The target is a GntR family transcriptional regulator from Pseudonocardia, or possibly one domain of it: MAAGANEARSRMVVDAVARQISDFELEPGERLTEEGLAKRYEVSRTPVREALTSLQEMGLVERLPAGGYAVRVVRLETVADLMVIWATLEELVIRLVARNADRASLERLLAQARDETSGDPMVEEQIHSELARLSGNQELVRLLGTIYSRTGPYRRLDGLNRRDEIHTDHVRILELLVDDHAEDARELMREHVERSHRFVEMLLRGGVRSVSFDASA

The starting design is a 90-residue, three-helix minibinder: DDEDYEEIVAEIQEEFEKAAKEIKKLSKKSDNEEIKEAMKLLKKIEKLFKKLKKEQDKDDEDAVQYLFVAIMYLLAKLFIKIKKFKKKIK

Computed backbone of the complex, before any changes:
């Protein structure tokens, strides 16, 4: 009973901090203390301590030598390397989903994807997480979770820049899976991730011109 | 290339100024939580530009890369908010 409430509060803190890091509300190097987070989220220190441990395992924060935690700095070069790994893991996800996922689950996810029109990159990211879960491989879910966490800010910038294309890709990948066209789904996923990788490579070369800032539409 | 970088920063600053003008115009028509949130983002972006210039002077490449991406992300988010708000008030 008390353990269940503590776990729920810990999860709430993890989600809140992860969102703030992803939205650039918490800056790299920013110090995070148990007392500060407990006060901010109106919880005791126990769930906060657990949340900080989880955030560290996710690669979002790092423990400081002097004690305490800070938001982890993720280098753009590291992100580019992780994107290569990401591509391979997502292709494996598609292969496993094609073998293991039941049709009803895939159809439900497709319906959710079709109904999603917010353009929120975190919502589109959930499609990848749901596919990973449907793969049936718990270790793959864990590894991808780490990659999502460490690459998140850059992937989300790409997601805002290419909202419609990413949404179209996600829906089409799910349609192909529902229609039992696993190899086509795998190839599209590979191309989908590769386009995100190219965006990160463009950022490495100072390619801000590839980012659209259009409020007039 | 340092010349290309300066041009890129100038382009981002220009887009920020466009967003600031749009928010100012919209704030004259409405005073609600969405405008307050947009003004909060403007202040955050302005603070990040000041930090960007300081970190460029220090030649801290990691800090500059972070600030660059953060500014672009928040600015894109701000333009989306402006677009949504424009649809509501017609």
């Amino acid at each position: 009973m008390a353990a269940g409430a503590n776990e729920a509060r810990s999860r709430m803190v993890v989600d809140a901090v992860a969102r703030q890091i992803s939205d650039f509300e918490l800056e790299p190097g920013e110090r995070l203390t148990e007392e500060g987070l407990a006060k901010r989220y109106e919880v005791s220190r126990t769930p906060v301590r657990e949340a900080l441990t989880s955030l560290q395992e996710m690669g979002l924060v790092e423990r400081l030598p002097a004690g305490g935690y800070a938001v982890r700095v993720v280098r753009l070069e590291t992100v580019a390397d992780l994107m290569v790994i990401w591509a391979t893991l997502e292709e494996l996800v598609i292969r496993l989903v094609a073998r293991n996922a039941d049709r009803a689950s895939l159809e439900r996810l497709l319906a959710q994807a079709r109904d999603e029109t917010s353009g929120d990159p975190m919502v589109e990211e959930q499609i990848h997480s749901e596919l990973a879960r449907l793969s049936g491989n718990q270790e793959l879910v864990r590894l991808l979770g780490t990659i999502y966490s460490r690459t998140g800010p850059y992937r989300r910038l790409d997601g805002l820049n290419r909202r419609d294309e990413i949404h179209t890709d996600h829906v089409r990948i799910l349609e192909l899976l529902v229609d039992d066209h696993a190899e086509d789904a795998r190839e599209l996923m590979r191309e989908h991730v590769e386009r995100s990788h190219r965006f990160v490579e463009m950022l490495l070369r100072g390619g801000v011109r590839s980012v659209s800032f259009d409020a007039s539409a | 290339d340092d010349e290309d970088y300066e041009e890129i920063v100038a382009e981002i600053q220009e887009e920020f100024e466009k967003a600031a003008k749009e928010i100012k115009k919209l704030s004259k028509k409405s005073d609600n939580e969405e405008i307050k949130e947009a003004m909060k983002l403007l202040k955050k972006i302005e603070k990040l530009f000041k930090k960007l210039k300081k970190e460029q002077d220090k030649d801290d490449e990691d800090a500059v890369q972070y600030l660059f991406v953060a500014i672009m992300y928040l600015l894109a988010k701000l333009f989306i908010k402006i677009k949504k708000f424009k649809k509501k008030i017609k």

The site includes the target's Asp23 and the loop from Phe24 to Pro28, helical residues between Tyr154 and Arg163, a patch around Arg75, and the C-terminal stretch from Leu203 to Ala217. The binder meets it mostly through helix 3, with help from helix 1. All structures and outcomes here are predictions, and no binding was measured. The starting design is the first baseline, and swaps are always in the binder.

Ile8Leu + Val69Ala ranks about level with the baseline. Ile8 lies against the target's Gly206 and Val208, and Val69 against its Tyr154. The variant cannot be placed reliably, so its new contacts are unknown.

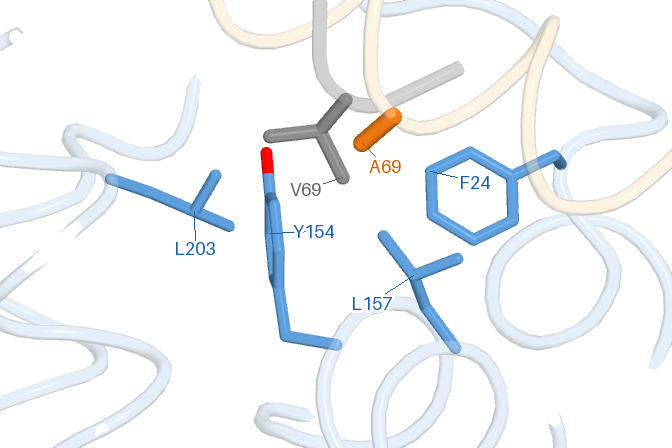
Val69Ala with target Phe24, Tyr154, Leu157 and Leu203, showing the old side chain in gray, the new in orange and the target's residues in blue. Each close-up shows one of several predicted models, with close polar atoms joined by dashes; some don't hold up in repeat predictions, and the text doesn't count them.

With Glu11Ser + Glu15Asp, predicted binding is essentially unchanged. In helix 1, Glu11 forms a salt bridge with target Arg209, and Glu15 rests on target Phe213. The variant's pose is uncertain, but neither glutamate seems essential.

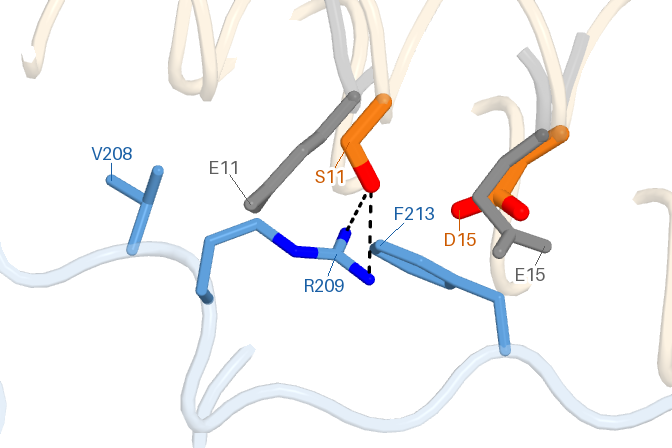
Glu11Ser + Glu15Asp with target Val208, Arg209 and Phe213.

The predicted effect of Ile8Met + Phe79Leu is neutral. Met8 only grazes target Met202, and Leu79 loses the phenylalanine's hold on target Phe213 and Ala215. The binder shifts and sheds other contacts with the target's C-terminal stretch, so the contacts do not explain the level result.

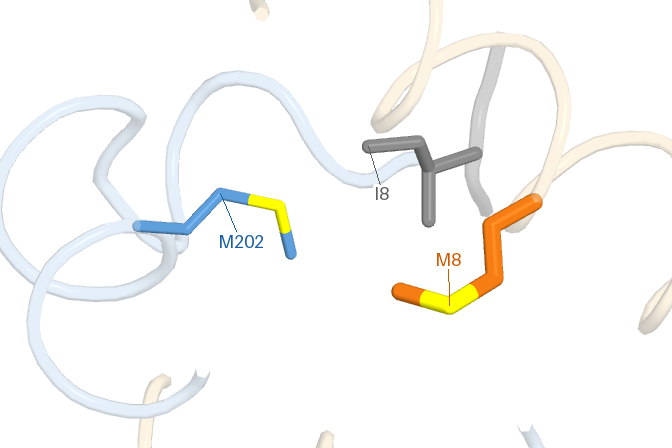
Ile8Met with target Met202, the old binder overlaid on the new pose.

Lys44Ile + Leu74Asn ranks worse. Lys44, in helix 2, only brushes target Glu25, whereas Leu74, in helix 3, sits against target Phe24. No reliable pose emerges. A small polar amide is plausibly a poor partner for that ring, though the swaps are not separated.

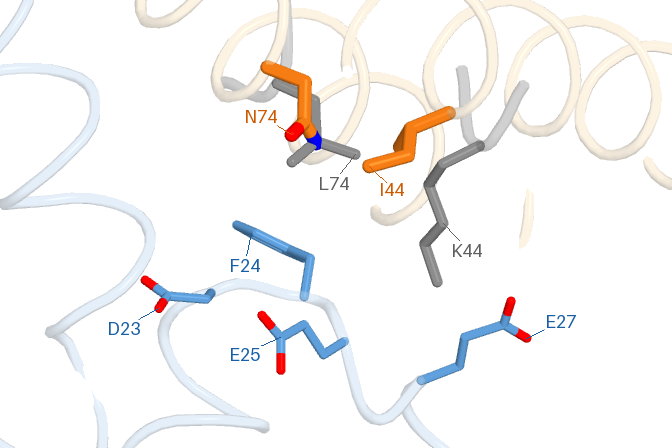
Lys44Ile + Leu74Asn with target Asp23, Phe24, Glu25 and Glu27.

For Ala70Phe + Tyr73Ile, predicted binding is weaker. Ala70 lies against target Phe24. Tyr73 hydrogen-bonds to the target's Asp23 and nestles among its Phe24, Arg156, Leu157 and Leu160. With the new pose unresolved, crowding at 70 and loss of the ring at 73 are both possible causes.

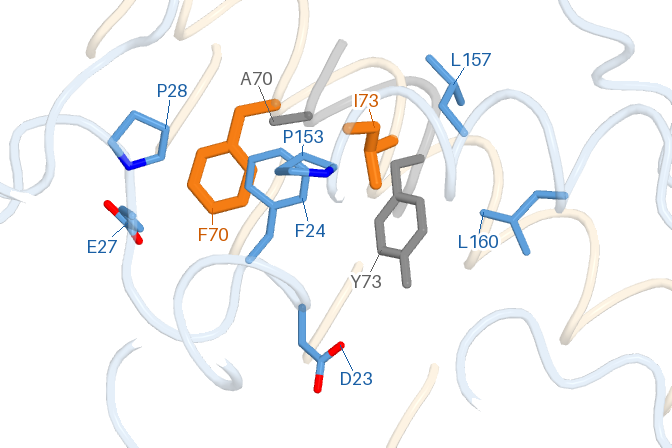
Ala70Phe + Tyr73Ile with target residues including Asp23, Phe24, Leu157 and Leu160.

Tyr66Trp + Leu74Tyr is predicted to stabilize the complex greatly, and becomes the baseline. Trp66 keeps the tyrosine's contacts with target Phe24 and Pro28 and adds Glu27. Tyr74 still meets Phe24 and also hydrogen-bonds to the backbone of target Asp23. The pose shifts, giving up the salt bridge from binder Glu7 to target Arg209. Broader aromatic cover of the loop and the new hydrogen bond probably outweigh such losses, but the credit belongs to the pair.

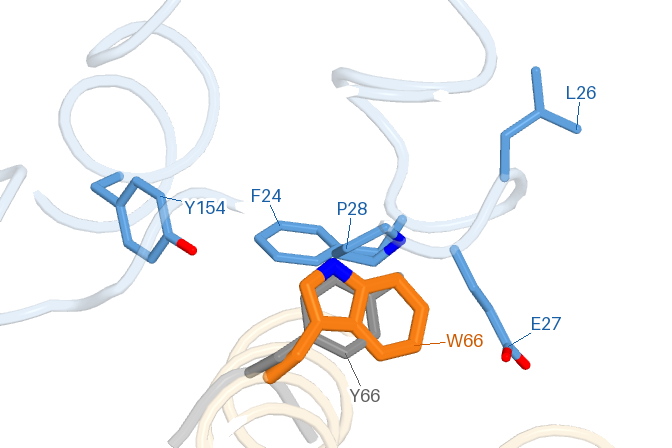
Tyr66Trp with target Phe24, Leu26, Glu27, Pro28 and Tyr154.

Gln65Lys + Ala76Leu leaves the ranking about where it is. Gln65 hydrogen-bonds to target Glu77 and the backbone of target Leu76, while lysine offers only a salt bridge to Glu77. At binder position 76, alanine hardly reaches the target, but leucine fits against its Leu160, Asn161, Val211 and Phe213. A loss and a gain may cancel, and neither swap is kept.

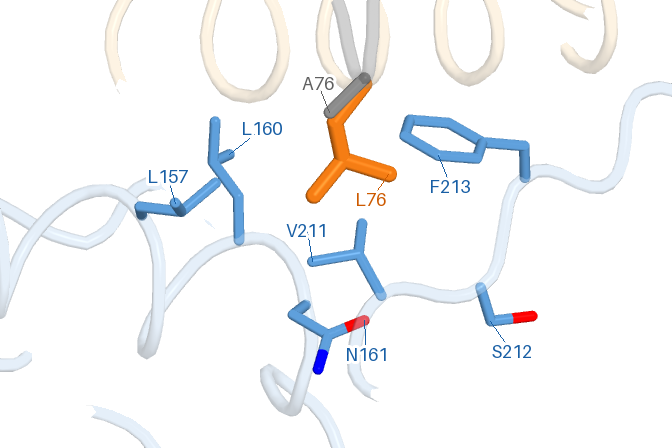
Ala76Leu with target residues including Leu160, Asn161, Val211 and Phe213.

Predicted binding is much weaker with Trp66Leu + Tyr73His, and the variant has no dependable pose. Leucine offers less surface to the target's Phe24 loop, and histidine puts a smaller, more polar ring where tyrosine meets target Leu157 and Leu160. Either could account for the drop.

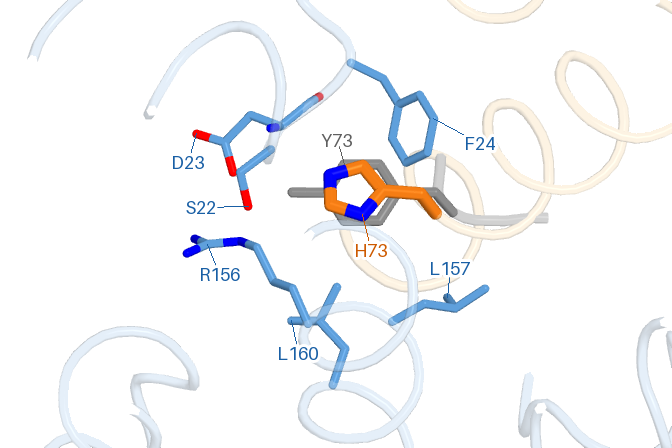
Tyr73His with target Ser22, Asp23, Phe24, Arg156, Leu157 and Leu160.

Tyr73Phe + Phe79Leu ranks about the same as the baseline. Phe73 cannot hydrogen-bond to target Asp23 but occupies the same pocket, suggesting that the ring matters more than the hydroxyl. Leu79 again loses touch with the target's tail, and the pose shifts, letting binder Glu61 pair with target Arg209.

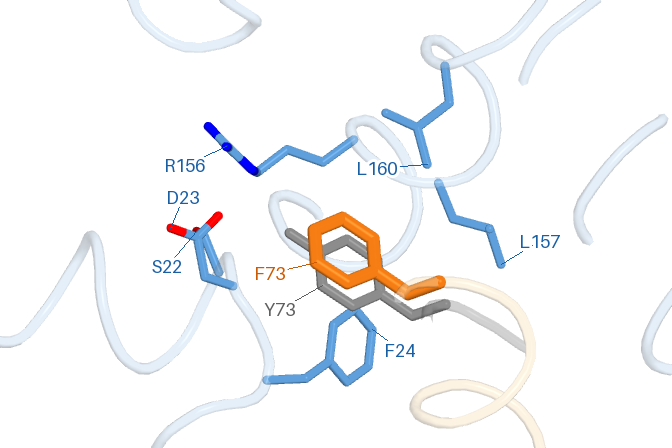
Tyr73Phe with target Ser22, Asp23, Phe24, Arg156, Leu157 and Leu160.

Val69Ala + Ala76Leu has a positive predicted effect, and both swaps are carried forward. Ala69 retains the valine's contacts with target Phe24 and Tyr154 but lets go of target Leu76. The binder's new Leu76 again fills the space between target Leu160, Asn161, Val211 and Phe213, and Trp66 gains target Leu26. Trimming one side chain while enlarging another may seat helix 3 better. Each swap appeared earlier in a neutral pair, so neither earns sole credit.

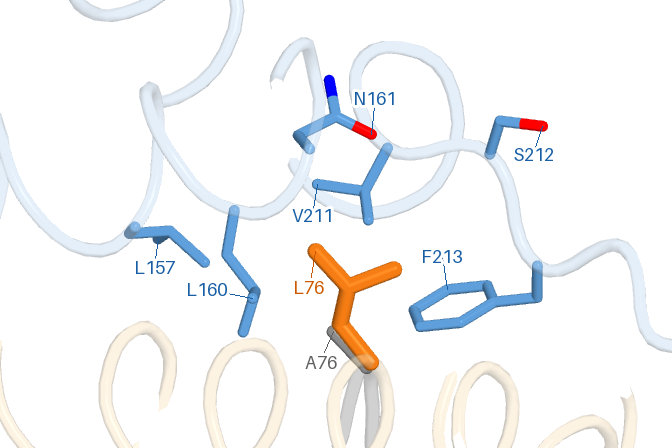
Ala76Leu with target Leu157, Leu160, Asn161, Val211, Ser212 and Phe213.

Tyr73Pro + Lys87Arg is predicted to destabilize the complex severely, leaving no trustworthy pose. Lys87 only skims target Ala217, and arginine preserves its charge. Proline is the likelier cause, since it removes the ring from the pocket beside target Phe24 and interrupts backbone hydrogen bonding within helix 3.

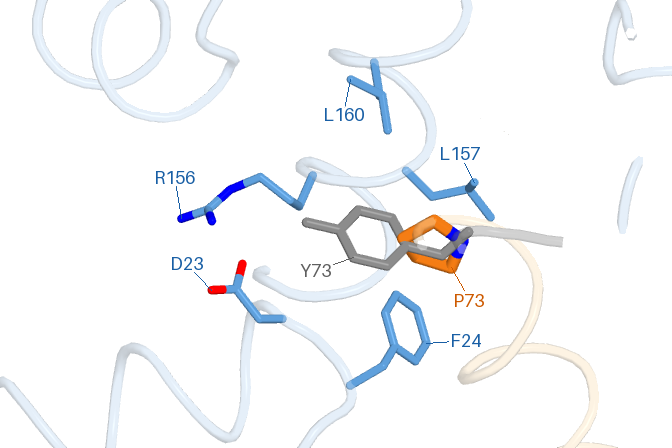
Tyr73Pro with target Asp23, Phe24, Arg156, Leu157 and Leu160, the variant overlaid on the earlier design's pose.

Lys44Thr + Phe68Met makes little predicted difference. Lys44 is only lightly in contact with target Glu25, as is Phe68 with target Leu203 and Val208. Neither replacement holds a contact, so there was probably little to lose.

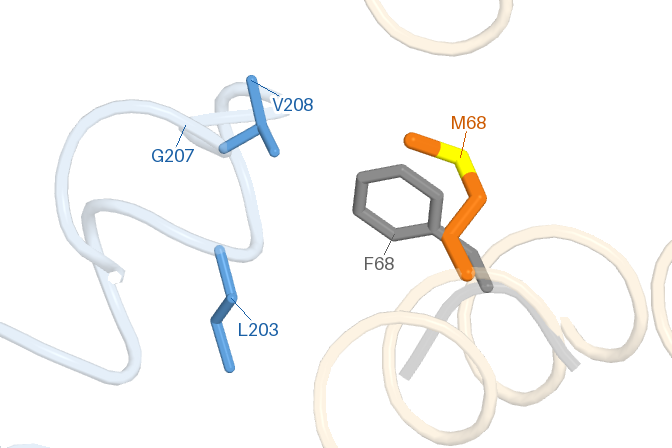
Phe68Met with target Leu203, Gly207 and Val208.

With Ile8Val + Leu75Val, the ranking holds steady. Binder position 8 trades target Gly206 for Val208, and Val75 reaches target Phe213 as the leucine does. Binder Ile12, Glu15 and Ile82 lose their contacts while Tyr5 gains target Gly206, suggesting that this edge tolerates rearrangement.

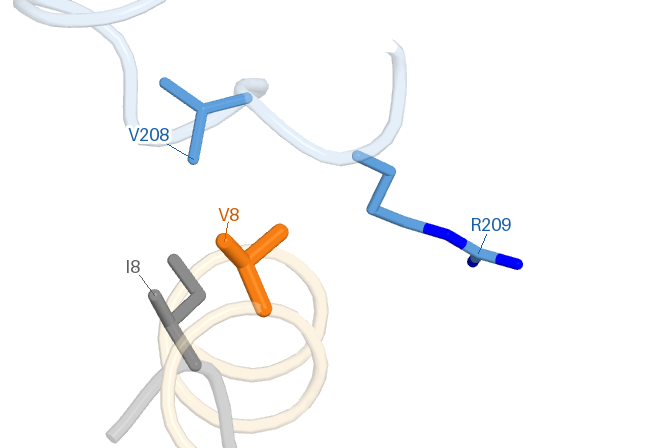
Ile8Val with target Val208 and Arg209, the old binder overlaid on the new pose.

The predicted effect of Ile80Val + Lys87Leu is negative. Ile80 leans on target Leu160 and Arg163, whereas the shorter valine scarcely reaches Arg163. Leu87 loses the lysine's faint contact with target Ala217. Thinner packing at 80 is a reasonable explanation, though replacing a charge with a hydrophobic group at 87 may contribute.

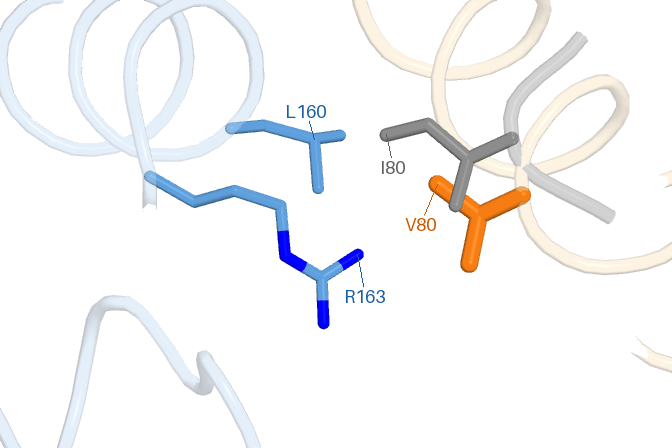
Ile80Val with target Leu160 and Arg163.

Predicted binding is stronger with Glu15Tyr + Ala63Leu, which becomes the baseline. Tyr15 meets target Phe213 as the glutamate does, but with an aromatic ring in place of a charged chain. Leu63 just reaches target Pro28, where alanine makes no lasting contact. Better nonpolar cover may help, although these small contact changes do not fully explain the gain.

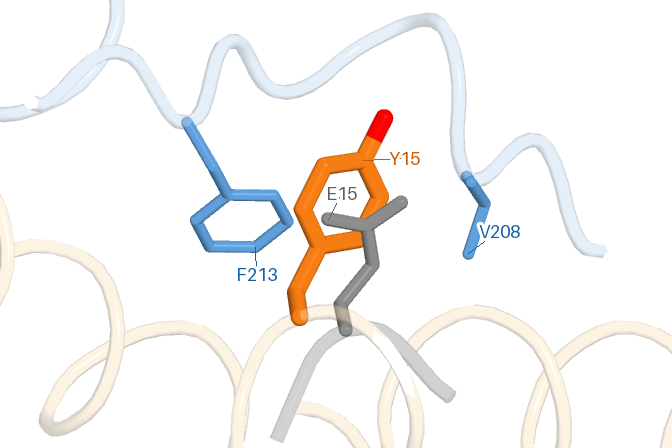
Glu15Tyr with target Val208 and Phe213.

Asp62Ala + Tyr73Phe ranks on a par with the baseline and is not retained. Ala62 gives up the salt bridge to target Arg75 and only grazes that residue and target Val73. Phe73 keeps the tyrosine's packing without its hydrogen bond, and binder Leu63 settles onto target Glu27 and Pro28. Both polar links appear dispensable, unless that extra packing compensates.

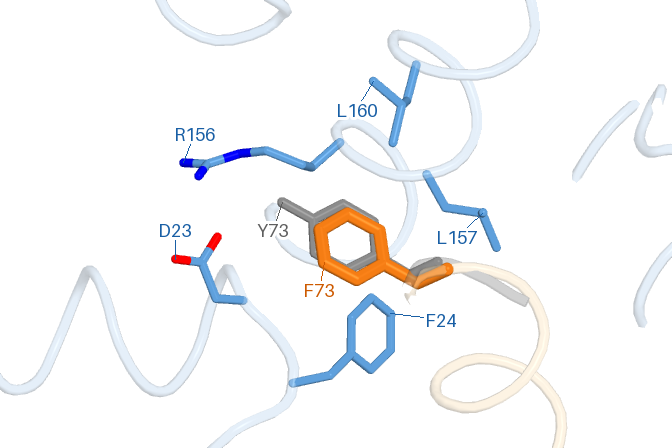
Tyr73Phe with target Asp23, Phe24, Arg156, Leu157 and Leu160.

The best design carries Glu15Tyr + Ala63Leu + Tyr66Trp + Val69Ala + Leu74Tyr + Ala76Leu. It ranks far better than the start, and its interface is predicted with confidence: DDEDYEEIVAEIQEYFEKAAKEIKKLSKKSDNEEIKEAMKLLKKIEKLFKKLKKEQDKDDEDLVQWLFAAIMYYLLKLFIKIKKFKKKIK

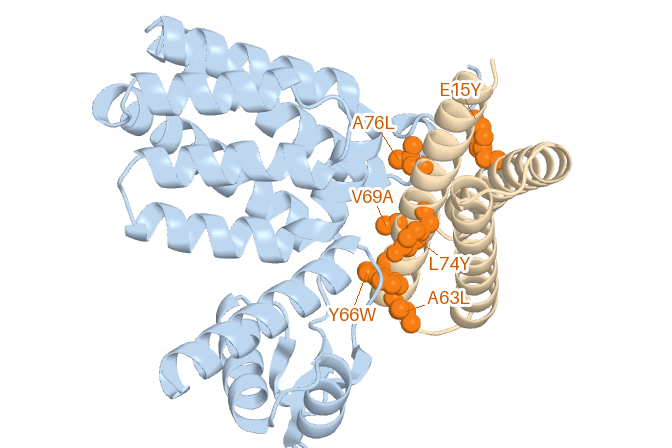
The whole final complex, with the target in pale blue, the binder in pale orange and side chains that differ from the start as orange spheres.

The predictions favor a helix 3 that surrounds the target's Phe24 with aromatic side chains. Binder position 66 suits tryptophan spread across the loop, and position 74 suits tyrosine, which also reaches the backbone of target Asp23. Position 73 calls for tyrosine or phenylalanine against target Phe24, Leu157 and Leu160. Between these rings, the best design has small alanines at 69 and 70. Farther along, the predictions favor leucine at 76 and isoleucine at 80, both against target Leu160. At the margins, they prefer Tyr15 on target Phe213 together with Leu63 near target Pro28.

They argue against isoleucine, histidine or proline at 73, and more tentatively against leucine at 66, phenylalanine at 70, asparagine at 74 and valine at 80. Binder positions 8, 11, 62, 68, 75 and 79 appear more forgiving, and the salt bridges to target Arg75 and Arg209 seem to matter less than nonpolar fit. Every swap was made as part of a pair, so these preferences for single positions remain inferences.